# Minibinder design against a Bacteroidaceae RNA polymerase sigma-70 factor

Target sequence: MFKTSELEELFKENYDALCMFSMHYVEGFEAAEDIVMDSFSKLYEKVSAGEKIVSPKLYLYQMTKNASIDYVRKKLNLSPIVWRVPSGCLKPRWMS

Starting binder: MKSKEEEYDEVLMEIVIEANDKGSPAARKGDLEEFKKSLEELKKEALEKLKKVEPELPDDEIQEHVDDDFDDVAGSVELFMKLLS

This is the structural model for those sequences.
Amino acid sequence: MFKTSELEELFKENYDALCMFSMHYVEGFEAAEDIVMDSFSKLYEKVSAGEKIVSPKLYLYQMTKNASIDYVRKKLNLSPIVWRVPSGCLKPRWMS
Amino acid sequence: MKSKEEEYDEVLMEIVIEANDKGSPAARKGDLEEFKKSLEELKKEALEKLKKVEPELPDDEIQEHVDDDFDDVAGSVELFMKLLS
């Protein structure tokens, strides 16, 4: 069980790693930073509202991945139906 | 209850996260080769864990998933190093 103060510390410890992870999908560091900060804000709101998050670190990475893929999909103008990739896979077809 | 596919993806993501966590300090130190060397032990662990989740997948297919994702982590480390320089 995580308190918001523990979540803030987790974020500080993982900021570089999360940005680096997002950069696998997105080309711009600023875009990666925006995605990571937005993902943290959303998770912070959930925890502050009393939601039980079993693994905040994993949850944050999954949020960051999904937001990064959404960002790239919007930029490439792809429909969601085109992609049926297992969650957890780092390598969308456009990034090989 | 999670499907086998969902469990497989989650286990792979957890190991990728572990590799990624080693990568950001490696990027700051400029130790790309040492980072790649440290990944070999994680790859072995990944293969063992993923085989337990989905034993019907061929070993070479599981190895390909792990290699592809770990190569992506190494590429991200290299890119991040260039940003820091």

All structures and binding outcomes here are predictions from modeled interfaces, not measurements.

## N20->V + R28->Y + V77->M

What happens when these three binder mutations come together?

Computed binding drops sharply. V20 cannot make N20's hydrogen bonds to target Y61 and the A17 backbone, and uncharged Y28 gives up the salt bridge to target D16. M77 still meets target M20, but the binder shifts. No single mutation can be blamed, and the starting design remains the running best.

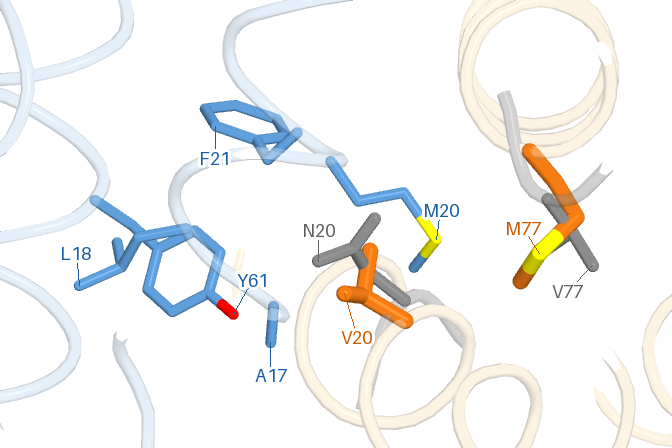
N20->V and V77->M near target A17, M20, F21 and Y61, with old side chains gray, new ones orange and target residues blue. The close-ups each come from a single predicted structure, whose polar contacts are dashed; the text follows the consensus of the predictions, so the two can differ.

## V11->T

Does a hydroxyl at binder position 11 matter?

Computed binding hardly moves. Neither valine nor the similarly sized threonine keeps in contact with the target, so V11 stays.

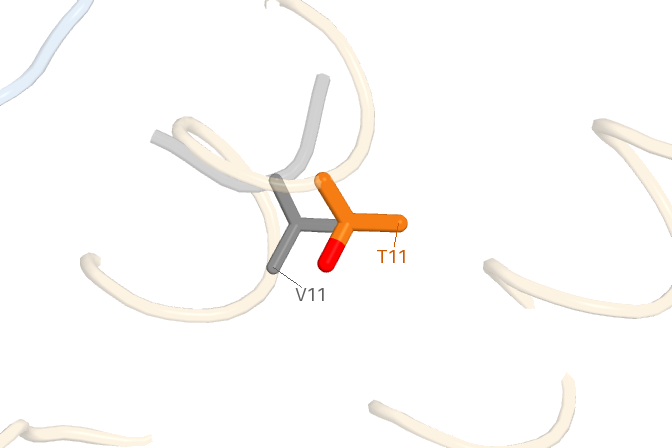
V11->T, with no target residue near enough to show.

## L83->F

How does an aromatic ring fare on the binder's third helix?

The variant is predicted to bind better and becomes the running best. L83 lay against target M23 and F29, whereas F83 concentrates on F29. Pairing two aromatic rings may outweigh the lost contacts, which include binder D69's hydrogen bond to the target L90 backbone.

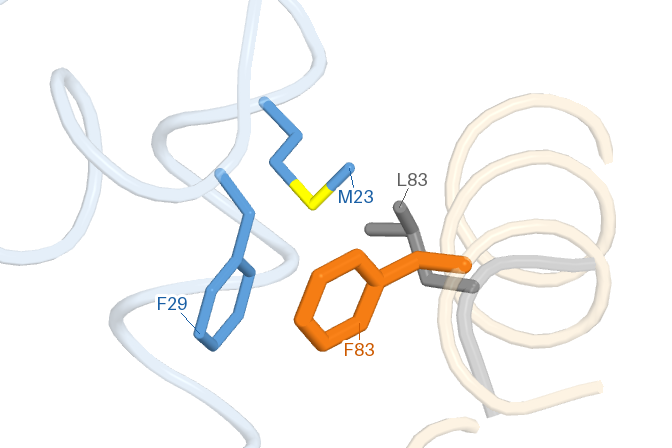
L83->F beside target M23 and F29.

## G75->H

What does giving binder position 75 a side chain do?

Computed binding is essentially level. Glycine made no lasting contact and histidine only grazes target H24, so the mutation is not kept.

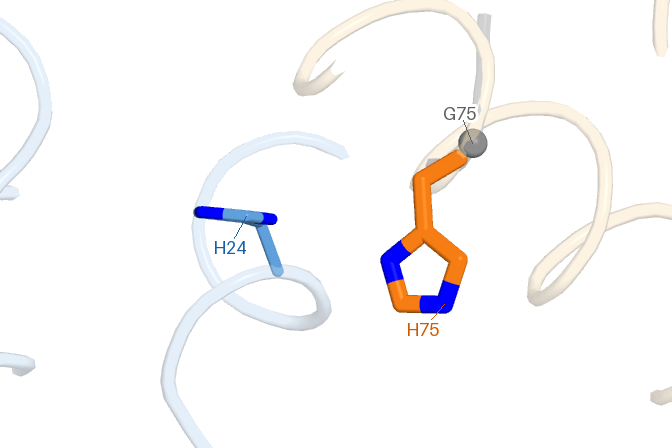
G75->H beside target H24.

## L12->F + M13->Q + F80->L

Can the binder take changes on its first and third helices at once?

This variant is predicted to bind far worse, with no reliable placement on the target. Previously, binder M13 rested against target F21 and L58, F80 against D16, M20 and F29, and L12 only brushed C89. Disturbing two largely hydrophobic patches may explain the drop, but the new contacts cannot be read.

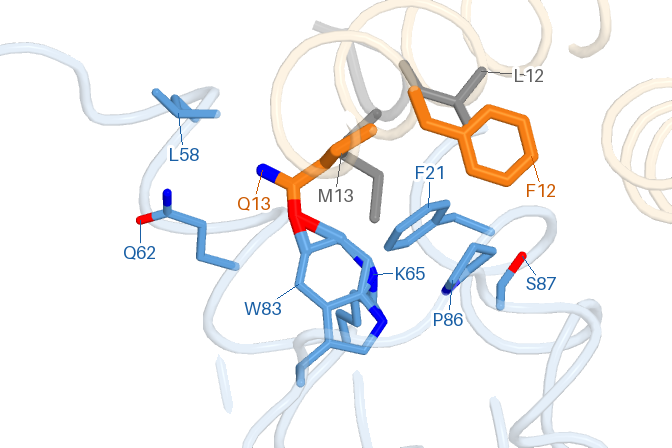
M13->Q and L12->F, with target residues including F21, L58, Q62 and K65.

## D9->P + R28->K + F80->I

What follows from this combination?

Computed binding falls steeply, and the binder moves. K28 preserves the salt bridge to target D16, while I80 meets target M20 and M23 but loses the ring's contacts with D16 and F29. P9 makes no lasting contact, though proline can distort a helix. Either the missing ring or the proline could contribute.

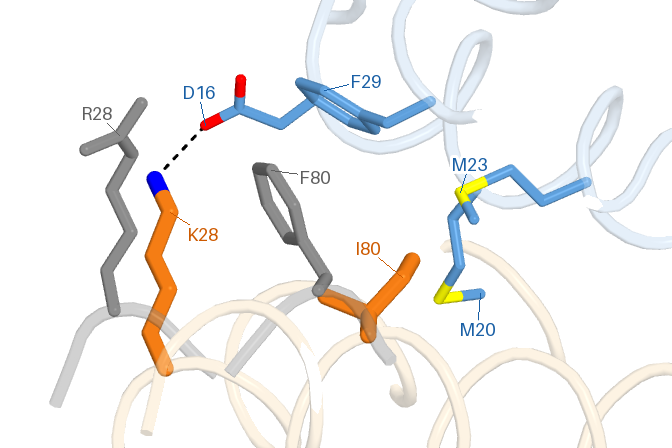
F80->I and R28->K near target D16, M20, M23 and F29.

## M13->Q

What does this mutation do alone?

The variant is predicted to bind much worse. Binder M13 nestled against target F21 and L58, but Q13 only skims L58 and Q62. Glutamine is about as long as methionine, so its polar amide probably suits this hydrophobic patch poorly.

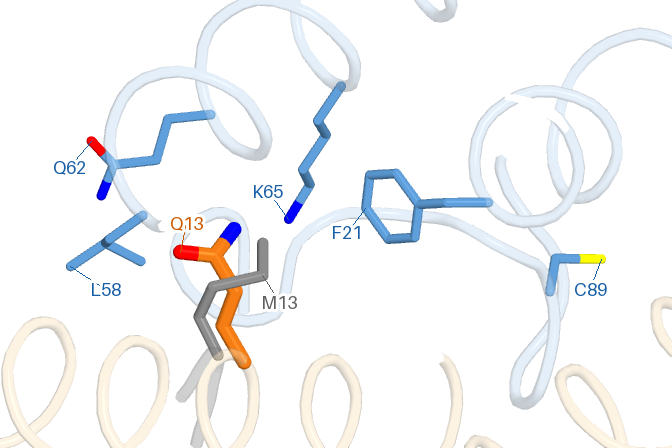
M13->Q near target F21, L58, Q62 and K65.

## F80->Y

What if the ring at binder position 80 carries a hydroxyl?

Computed binding goes up, making this the running best. Y80 retains the contacts with target D16, M20 and F29, adds M23, and hydrogen-bonds to D16. Tyrosine seems suited to a spot where nonpolar side chains border an acidic one. Binder S76 also gains a hydrogen bond to target H24.

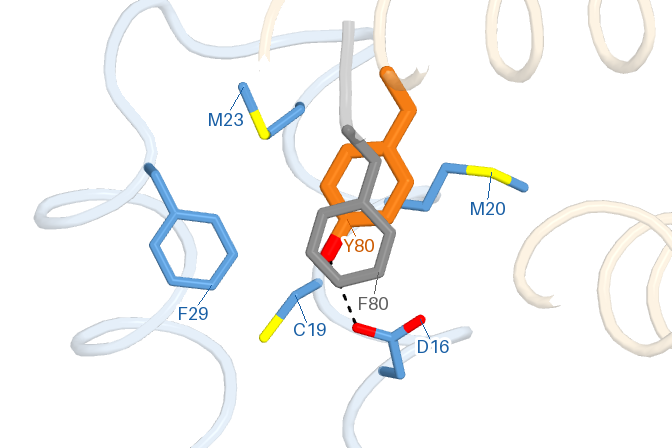
F80->Y among target D16, M20, M23 and F29.

## D9->A

How does trimming binder D9 turn out?

The variant is predicted to bind worse and is set aside. Neither residue holds a target contact here, so there is no direct explanation. Elsewhere, binder M13 and D21 lose their contacts with target Y61, and the hydrogen bonding to target H24 rearranges.

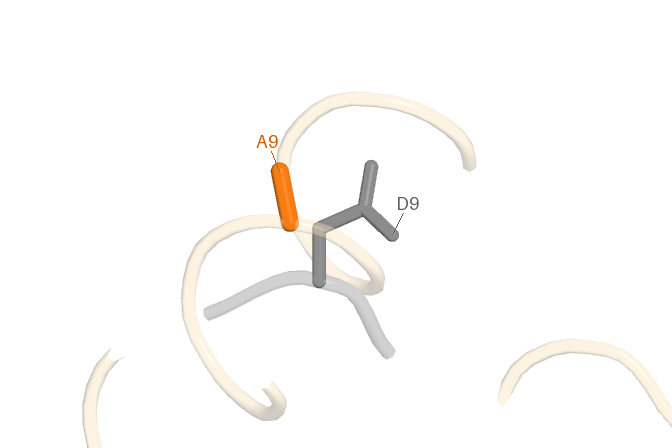
D9->A, with no target residue near enough to show.

## E10->H + M13->F + Y80->F

What comes of these three ring-bearing replacements?

Computed binding goes down. F13 adds target Q62 and K65 to methionine's contacts, but H10 loosens the contact with target L58, and F80 loses target M23 and the hydrogen bond to D16. Undoing the earlier tyrosine mutation plausibly contributes, while F13's own effect stays unknown.

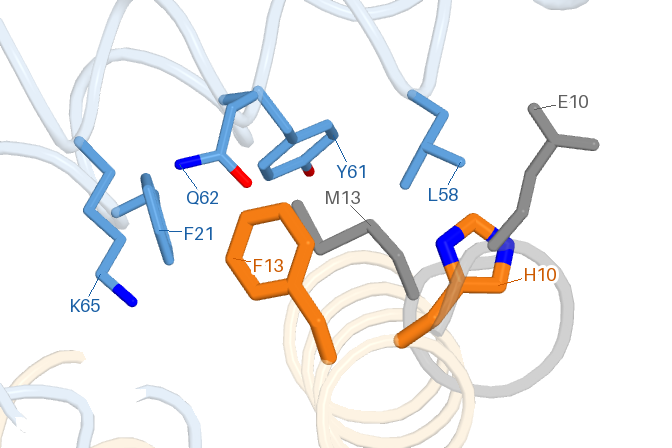
M13->F and E10->H near target F21, L58, Y61, Q62 and K65.

## S24->N + R28->K + V77->M

How do three longer or like-for-like side chains fare?

Together they are predicted to bind worse. N24 adds a hydrogen bond to the target D16 backbone and K28 keeps the salt bridge, but M77 only brushes target M20, where valine sat firmly. Binder D21, S76 and Y80 also lose hydrogen bonds. The individual effects cannot be separated.

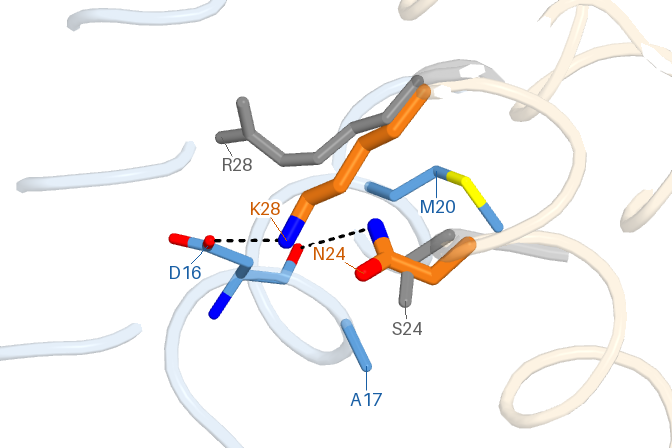
S24->N and R28->K near target D16, A17 and M20, with the old binder laid onto the new pose.

## S3->T + S24->L + G75->H

What does this trio do to the running best?

Computed binding rises, and all three mutations carry forward. L24 meets target D16, A17 and M20 as serine did, perhaps covering their nonpolar surfaces more fully. H75 now hydrogen-bonds to target H24, as does binder D72, while position 3 stays off the interface.

The gain comes despite lost hydrogen bonds, including binder Y80's to target D16. G75->H was neutral alone on an earlier design, so credit stays with the combination.

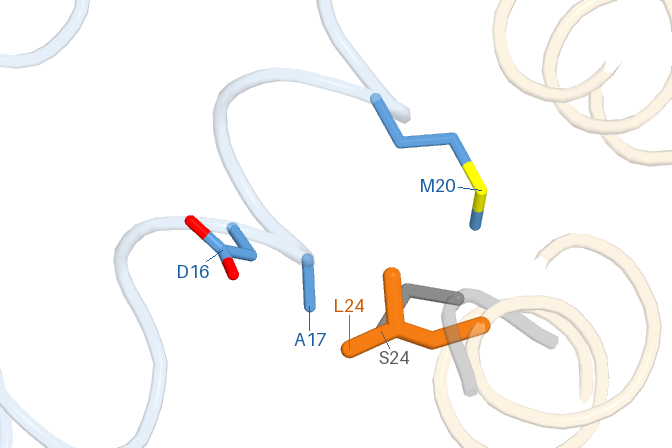
S24->L beside target D16, A17 and M20.

## D9->S

What about serine at binder position 9?

Computed binding holds steady, and D9 stays. Neither residue maintains a target contact. The negative charge appears dispensable here, leaving alanine's earlier cost unexplained.

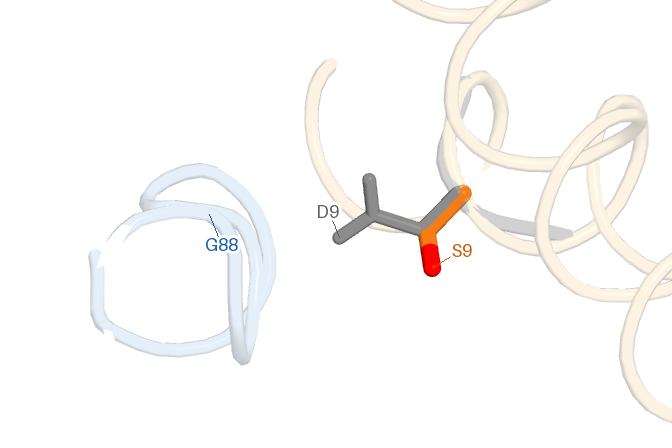
D9->S near target G88.

## V77->D

How does a charge behave at binder position 77?

Computed binding plunges. Valine's contact with target M20 disappears, along with hydrogen bonds from binder D72, H75 and S76. A new salt bridge between binder D69 and target K65 does not compensate. A carboxylate is probably costly to bury against methionine.

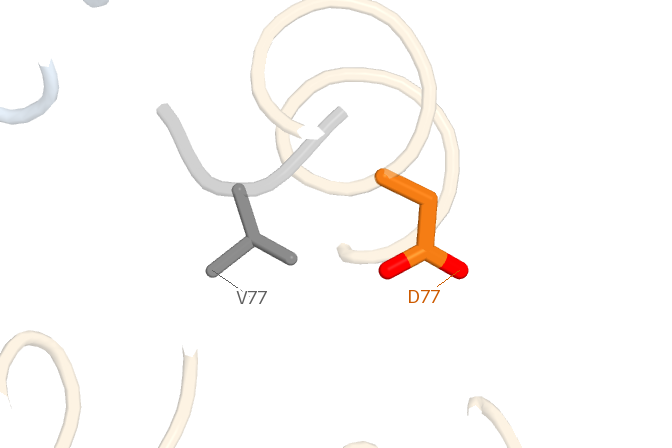
V77->D, with the old binder laid onto the new pose and no target residue near enough to show.

## D72->E

Does lengthening this acidic binder residue change anything?

The variant is predicted to bind about as well and is not adopted. E72 still touches target H24 but moves its hydrogen bond to target Y25, apparently an even trade.

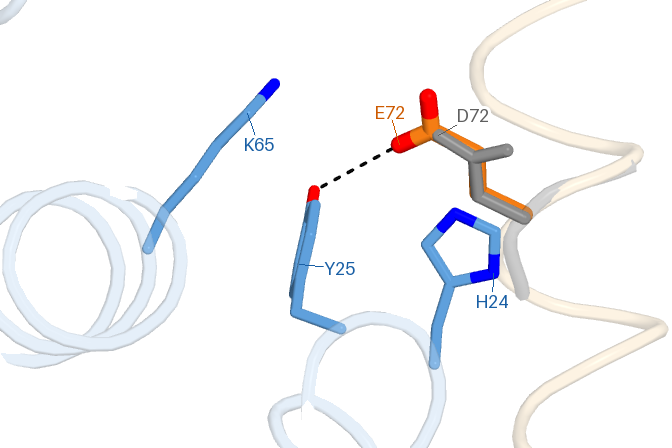
D72->E near target H24, Y25 and K65.

## E10->T

What does a shorter side chain do at binder position 10?

Computed binding is much the same, so E10 remains. Glutamate lay against target L58, while threonine only grazes L58 and Q62, suggesting that this contact contributes little.

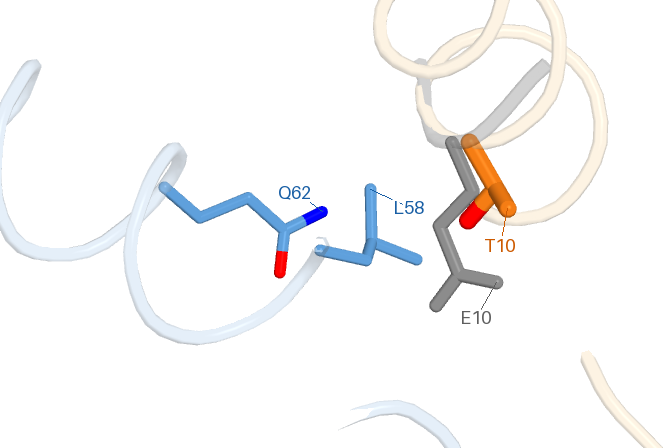
E10->T beside target L58 and Q62.

## L12->E + N20->T + H75->T

How does the binder respond to these three mutations?

Computed binding shows no real change, and the running best stands. T20 touches target A17 but lacks asparagine's hydrogen bonds to its backbone and to Y61. T75 loses the bond to target H24, and E12 just brushes target G88. Those bonds seem replaceable, perhaps offset by binder V16's new contact with target F21.

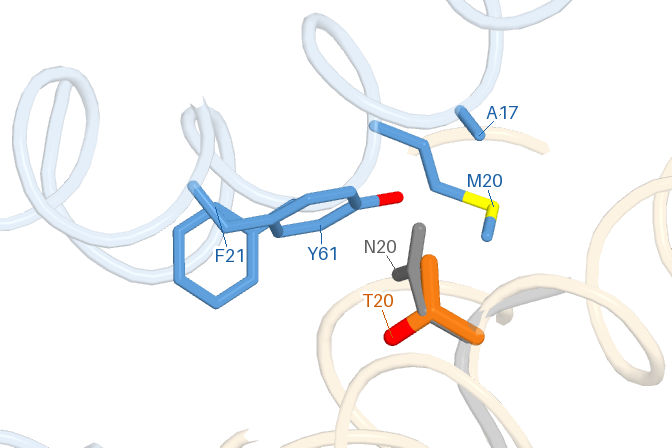
N20->T near target A17, M20, F21 and Y61.

## L24->Y + V77->L + F83->W

What happens with larger side chains at three interface positions?

The variant is predicted to bind far worse. Y24 hydrogen-bonds to target D16 but leaves A17 and M20, while L77 and W83 still reach target M20 and F29, respectively. The binder shifts, and its H75 and S76 lose hydrogen bonds. The combined bulk may prevent a close fit.

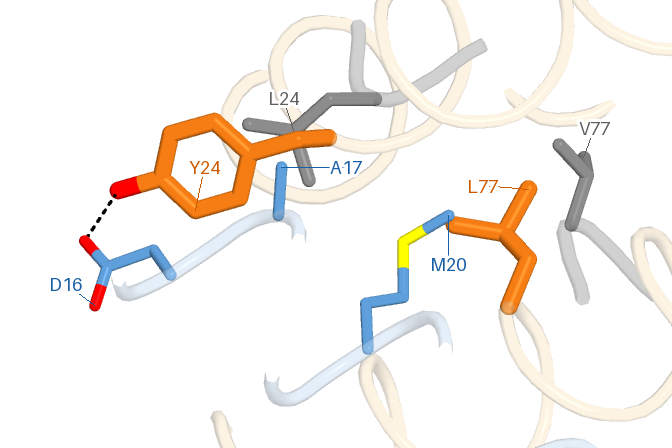
L24->Y and V77->L near target D16, A17 and M20.

## E5->W

Does a large aromatic near the binder's N-terminus matter?

Computed binding stays about where it was. Neither glutamate nor tryptophan forms a lasting target contact, so E5 is retained.

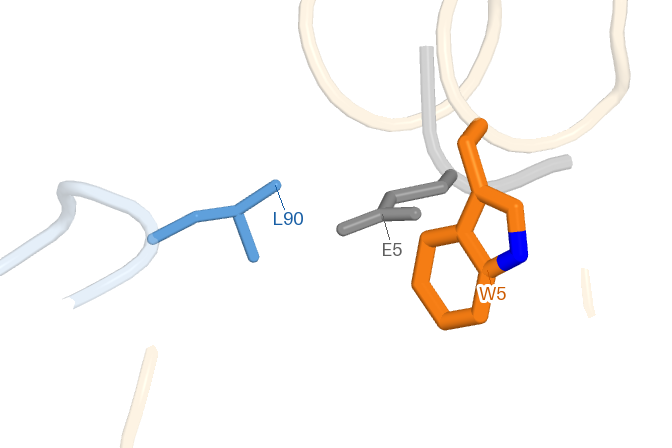
E5->W near target L90.

## The final design

The overall best carries S3->T + S24->L + G75->H + F80->Y + L83->F. It is predicted to bind far better than the start, with a confidently modeled interface.

Final sequence: MKTKEEEYDEVLMEIVIEANDKGLPAARKGDLEEFKKSLEELKKEALEKLKKVEPELPDDEIQEHVDDDFDDVAHSVELYMKFLS

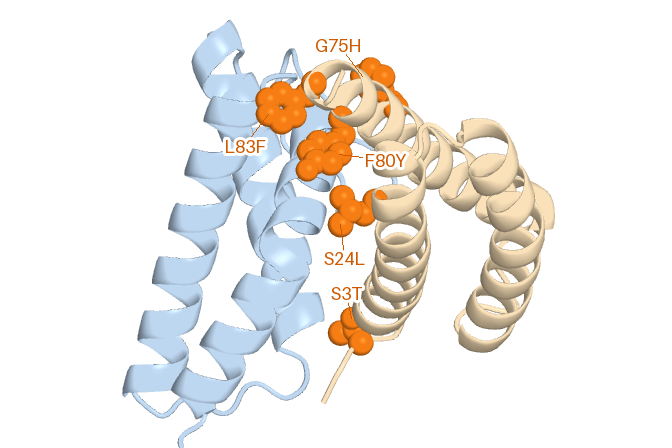
The final complex, with the target pale blue, the binder pale orange and side chains that differ from the start as orange spheres.

## What this target wants

The predictions favor hydrophobic contact from two binder helices. On the first, M13 covers target F21, L58 and Y61, with the untested I17 alongside, and L24 covers target A17 and M20. On the third, small, nonpolar V77 meets target M20, while aromatics at 80 and 83 reach target F29. Tyrosine is preferred at 80 and phenylalanine at 83.

Polar contacts surround these patches. Binder D21 and R28 form salt bridges with target K57 and D16, N20 hydrogen-bonds to target Y61, and D72, H75 and S76 engage target H24. Several such hydrogen bonds can be traded without lowering computed binding.

The predictions most clearly disfavor polar glutamine at binder position 13 and charged aspartate at 77. Variants that remove the ring at 80 or enlarge 77 also fare worse, though these were only tried alongside other mutations. Changes away from the interface mostly offer nothing and, as D9->A shows, can still carry a predicted cost.